Side-chain swaps in a minibinder against the UPF0235 protein DEP45_04715

The surface that the binder covers on UPF0235 protein DEP45_04715, from the Terrabacteria group, is made of strands and neighboring loops. The strands present lysines and arginines beside aliphatic side chains, and the loops carry several prolines. The binder is a helical minibinder of 84 residues. All structures and binding effects described here are computed, not measured.

Target sequence, possibly one domain of the protein: MAVVAAVKIPLKVIPGAPKDEIVGWRGEDLTVKITAPPVEGRANEHVRRYLAEVFGVSPADVTLLTGETSRRKTVQISGLSAAEAQERLRPHLS

Starting binder: SIERELEREFALVERLEGPDAEWLRDWLRRVRNMPAEFRRMGLRLFRRMREAAERGRNPSDAMLDFFPSDGEGYAFDAALARAR

Computed backbone of the complex, before any changes:
């Protein structure tokens, strides 16, 4: 089975914030705040769920590629082109 | 001393109003309970967040560029989360 479209997104993740929020692009990274703490994989799992909601895909379509123990991470979103991902992200940017 | 600085900040945050006040009170309580090596840094970050909240700004924005590296930020975040 081949993945026809996918996009890799570099992230800066700020855990333990009062709300989940897309801060926006800061440099080359999409900066996001999440409520979950970085304990026992909770932050990473929460990031996957939150981005799935933002991009309108299943959590199974969001894969953490790098940065399991770092604020700086890379995720892959399967089933979206870069252009589609940009369109879905736009309402969350100010 | 750090104990005296903490007492001062607890007094200030107790009077703080707004949507983030309870979050900030909990945050400072966690700083007090962190391992000693994190408390000074935690207090510095807290002051920035409290001052932002006093000005009607989002206090968590202070977290964006506070730490010198992502690894140090991650270590702090984990220690804070474990503090009760």
């Amino acid at each position: 089975m081949a993945v026809v479209a996918a996009v890799k997104i570099p992230l800066k993740v700020i855990p333990g914030a009062p709300k989940d929020e897309i801060v926006g692009w800061r440099g080359e990274d999409l900066t996001v705040k999440i409520t979950a703490p970085p304990v026992e994989g909770r932050a990473n799992e929460h990031v996957r769920r939150y981005l799935a909601e933002v991009f309108g895909v299943s959590p199974a379509d969001v894969t953490l590629l790098t940065g399991e123990t770092s604020r700086r991470k890379t995720v892959q979103i399967s089933g979206l082109s870069a252009a589609e991902a940009q369109e879905r992200l736009r309402p969350h940017l100010s | 001393s750090i104990e005296r600085e903490l007492e001062r900040e607890f007094a200030l945050v107790e009077r703080l109003e707004g949507p983030d006040a309870e979050w900030l009170r909990d945050w400072l309580r966690r700083v007090r309970n962190m391992p000693a090596e994190f408390r000074r840094m935690g207090l510095r970050l807290f002051r920035r967040m409290r001052e932002a909240a006093e000005r009607g700004r989002n206090p968590s924005d202070a977290m964006l560029d506070f730490f010198p590296s992502d690894g140090e930020g991650y270590a702090f975040d984990a220690a804070l989360a474990r503090a009760r």

Every swap is made in the binder, and each candidate is compared with the parent sequence, the best design up to that point.

The first candidate combines W23Y, S60Y and D65N. In the parent sequence, W23 rests on target A17 and P18, S60 hydrogen-bonds to target K33, and D65 forms a salt bridge with target R26. Predicted binding is far weaker, and no reliable pose emerges. A smaller ring, a crowded position 60 or the lost charge could each be responsible.

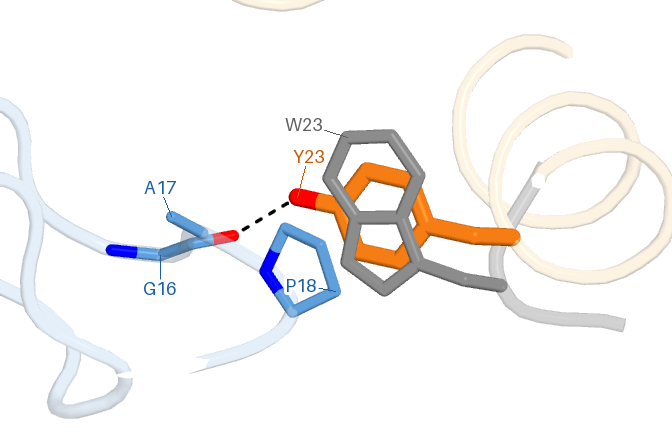
W23Y beside target G16, A17 and P18, with the old side chain gray, the new one orange and target residues blue. The close-ups each come from a single predicted structure, whose polar contacts are dashed; the text goes by what most predictions agree on, which may be fewer bonds.

L64E replaces a helix 4 leucine that lies against target I14, V23 and R26. Predicted binding is essentially unchanged, and the leucine stays. The glutamate touches target I14, forms salt bridges with R26 and K33, and makes a backbone hydrogen bond to K12. Elsewhere, binder N58 gains a hydrogen bond to target E21, while binder D65 loses its bridge to R26 and binder D70 its packing on K12. The gains and losses appear to cancel.

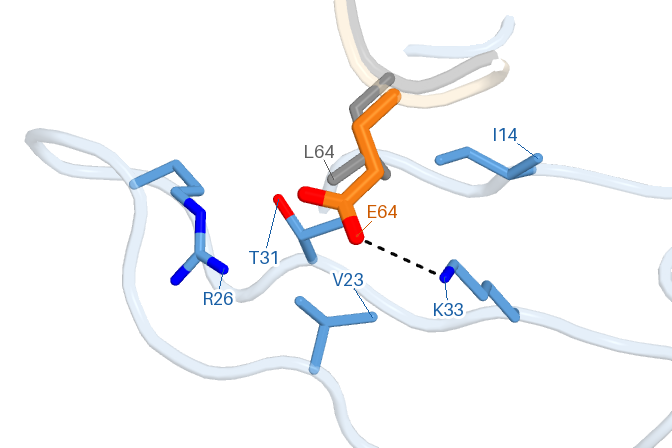
L64E among target I14, V23, R26, T31 and K33.

D61I, L64R and Y74M alter that same leucine, an aspartate paired with target K33, and a helix 5 tyrosine covering target P38, T69 and S70. This candidate is expected to be a much weaker binder, and its placement is uncertain. Removing an acid and adding an arginine plausibly clashes with the target's positive charge, though the tyrosine's loss may also count.

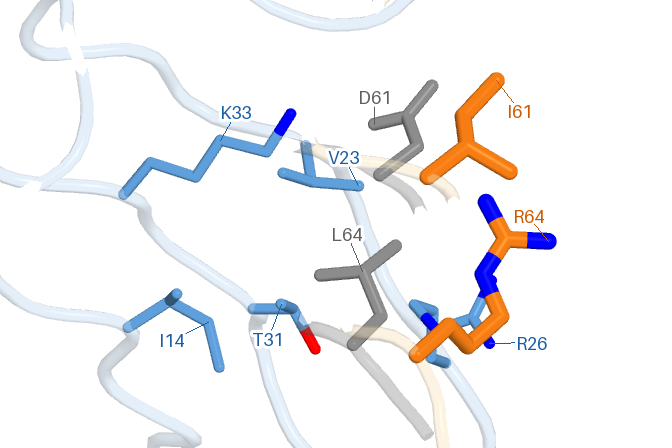
L64R and D61I, overlaid on the parent pose, near target I14, V23, R26 and K33.

Next come D61E, D70S and Y74N. D61 and D70 pair with target K33 and K12 respectively, D70 also touches target R71, and Y74 lies over the target loops. The set is predicted to destabilize the complex severely, leaving no dependable pose. Glutamate preserves the charge at 61, but serine cannot form a salt bridge and asparagine offers less surface than tyrosine. These effects cannot be separated.

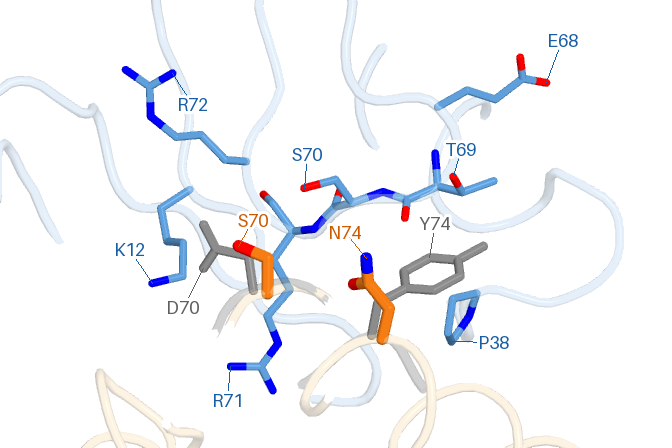
Y74N and D70S, overlaid on the parent pose, near target K12, P38, T69, S70 and R71.

Another candidate carries D61Q, D77Q and A78Y. D61 pairs with target K33, D77 bridges to target R71 while lying against P15 and P38, and A78 only grazes target P38. The combination is computed to be strongly unfavorable, with no trustworthy arrangement of the chains. Neutralizing both acids is a likely cost, and tyrosine may be too large at 78.

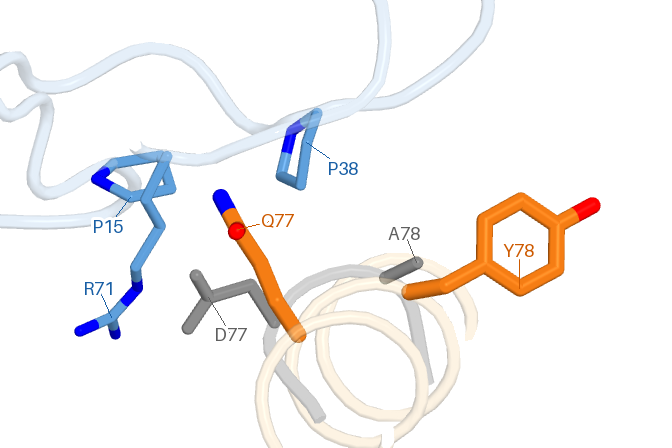
D77Q and A78Y, overlaid on the parent pose, near target P15, P38 and R71.

S60L alone changes the helix 4 serine that touches and hydrogen-bonds to target K33. The candidate is predicted to bind far more weakly and finds no settled position. Leucine is bulkier and lacks a hydroxyl, so this spot probably needs a small polar residue, a reading also consistent with the candidate containing S60Y.

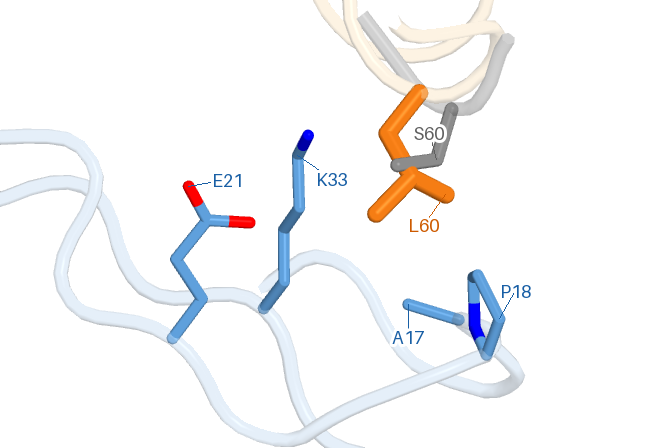
S60L, overlaid on the parent pose, near target A17, P18, E21 and K33.

M63Y exchanges a methionine that sits against target I14 and makes a backbone hydrogen bond to target R71. Predicted binding is much weaker, and the pose is unreliable. Tyrosine has the same backbone groups, so the likelier difficulty is fitting a rigid ring where a flexible chain lay.

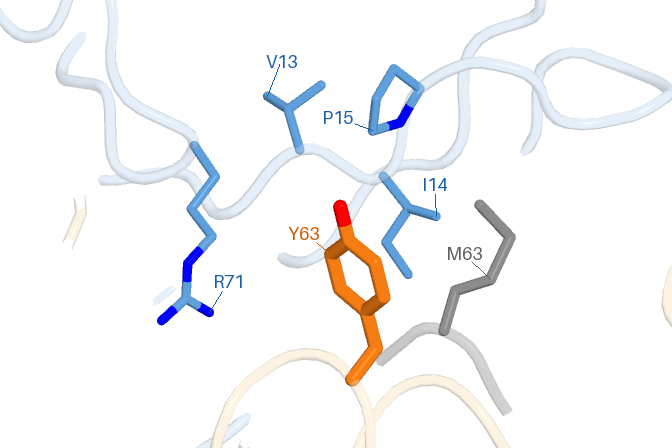
M63Y beside target V13, I14, P15 and R71.

L64R returns with D70P and G73N. L64 covers the patch around target I14, D70 pairs with target K12, and G73 just brushes target R71. Together they are computed to be highly unfavorable, and no credible complex forms. Arginine may be repelled by target R26, while proline removes an acid and could distort helix 5.

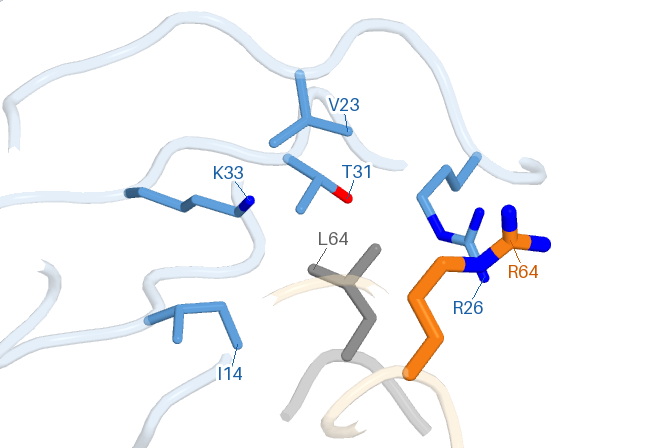
L64R, overlaid on the parent pose, among target I14, V23, R26, T31 and K33.

D70F, Y74F and A78F place phenylalanines along helix 5, where the original residues meet target K12 and R71, target P38, T69 and S70, and the edge of target P38, respectively. A far weaker binder is expected, with no well-defined pose. The lost salt bridge or the added bulk may explain this, and the tyrosine hydroxyl is not tested separately.

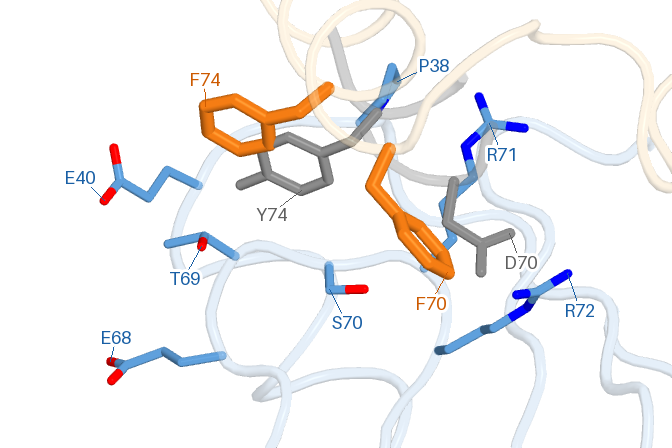
D70F and Y74F near target P38, E68, T69, S70 and R71.

D20M, L64W and A78Y change an aspartate that skims target P18, the leucine on target I14, V23 and R26, and the alanine beside target P38. They are predicted to destabilize the complex greatly, and the binder cannot be placed with confidence. Large rings may overfill positions 64 and 78, although no single swap can be blamed.

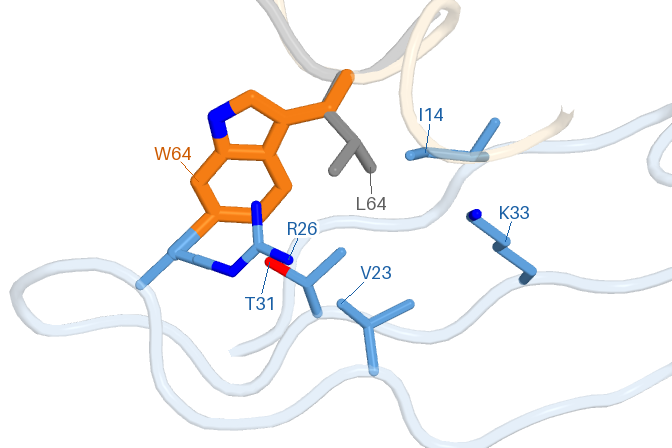
L64W among target I14, V23, R26, T31 and K33.

The following candidate has L16A, N58D and G71E. Binder L16 and G71 make no lasting contact with the target, and the loop residue N58 lightly touches target E21 and K33. Predicted binding is far stronger, and this becomes the parent sequence. D58 forms a salt bridge with target K33 despite lying near the like-charged E21, binder E71 grazes target S70, and binder A16 still has no stable contact. Added negative charge plausibly suits this basic surface, and replacing glycine may steady helix 5, but the credit belongs to the set.

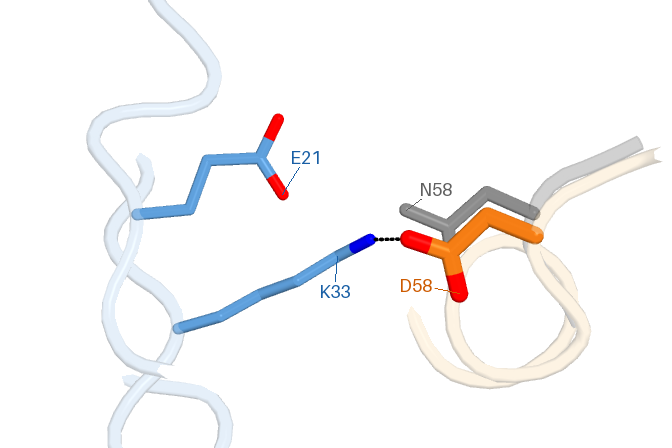
N58D beside target E21 and K33.

W23S, G73E and R82Y are applied to that parent. W23 lies on target A17 and P18 and here also hydrogen-bonds to the backbone of target G16, while G73 and R82 make only glancing contact with target R71 and V39. The result is computed to be very unfavorable, without a convincing pose. Losing the indole is a natural suspect, since serine cannot cover the same loop, but the other swaps may contribute.

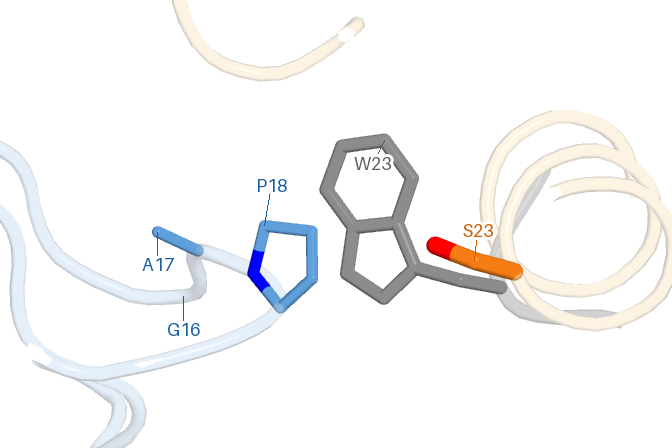
W23S, overlaid on the parent pose, near target G16, A17 and P18.

A78V enlarges the alanine at the edge of target P38. The candidate is predicted to bind more tightly and becomes the parent sequence. Valine now sits against the proline ring, although binder D70 no longer packs against target R71. A modest nonpolar addition seems to fill a gap that the aromatic residues tried here, always with other swaps, may have overfilled.

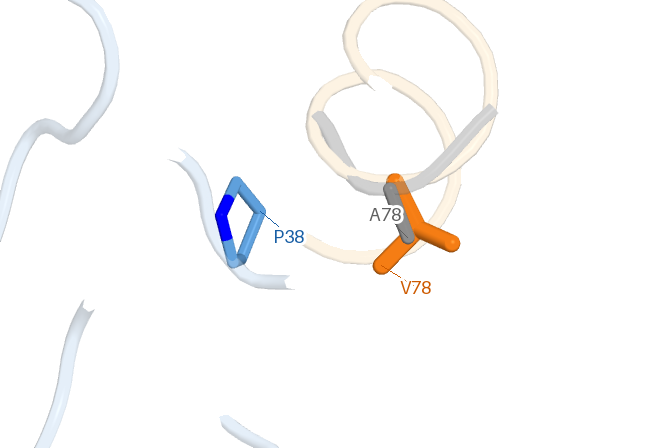
A78V beside target P38.

Y74S shortens the side chain spanning target P38, T69 and S70. Predicted binding is weaker, so the tyrosine is kept. Serine hydrogen-bonds to the backbone of target R71, and binder A81 settles against target P38, but these gains apparently do not repay the ring's broad coverage.

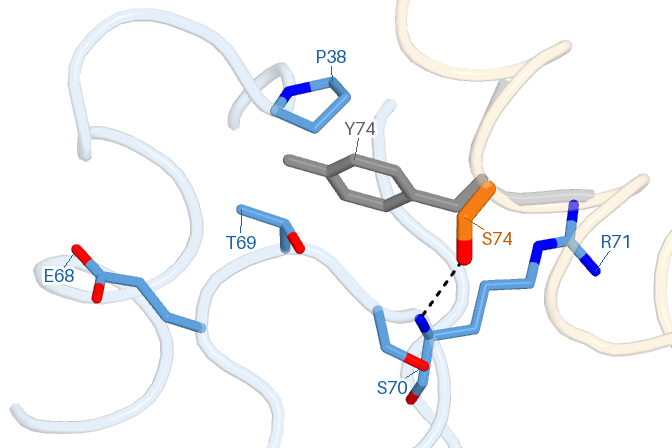
Y74S near target P38, E68, T69, S70 and R71.

L64F puts a ring in place of the leucine on target I14, V23 and R26. The swap is computed to be unfavorable and is not retained. Phenylalanine keeps those neighbors and reaches target T31 and K33, while binder S60 loses a contact it has in this parent with target P18. The ring may nudge helix 4 out of place, which would fit the tolerance for the slimmer glutamate.

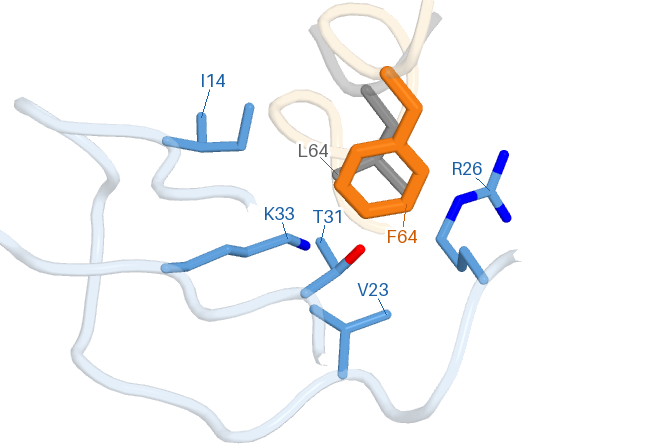
L64F among target I14, V23, R26, T31 and K33.

A81W replaces a helix 5 alanine in faint contact with target P37, P38 and V39. This candidate is expected to be a weaker binder, and the parent sequence stands. Tryptophan lies against both prolines, yet binder S60 again loses target P18. The binder may shift to accommodate the ring, though the contacts alone do not settle the cause.

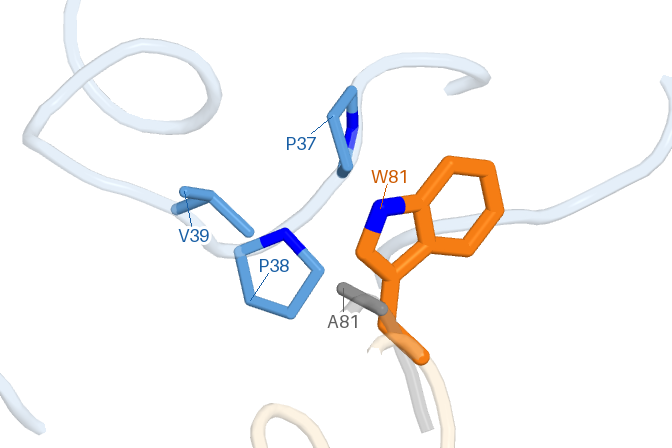
A81W beside target P37, P38 and V39.

The best design carries L16A, N58D, G71E and A78V. It is predicted to bind far more tightly than the starting binder, and its interface is modelled with confidence.

Final binder: SIERELEREFALVERAEGPDAEWLRDWLRRVRNMPAEFRRMGLRLFRRMREAAERGRDPSDAMLDFFPSDEEGYAFDVALARAR

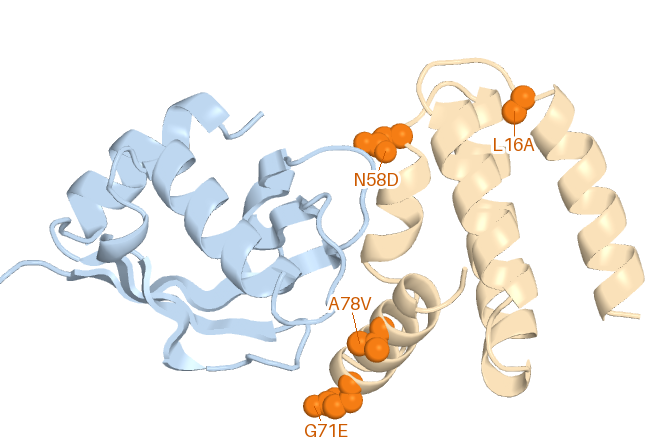
The whole final complex, with the target pale blue, the binder pale orange and side chains that differ from the start as orange spheres.

The predictions favor a binder that meets this target's basic residues with acids: D58 and D61 at target K33, D65 at target R26, D70 at target K12 and D77 at target R71. The evidence for each acid comes from contacts and combined swaps. Among them, position 60 favors a small hydrogen-bonding side chain. Nonpolar coverage comes from binder M63 and L64 around target I14, F67 on target R71, W23 on the target loop from G16 to P18, and Y74 with the compact V78 at target P38. Position 64 also tolerates glutamate.

The predictions argue against leucine at 60, shrinking Y74 to serine, and the aromatic residues tried at 63, 64 and 81, even where these add contacts. Less directly, they disfavor removing the interface acids, arginine at 64, large rings at 78 and replacing W23.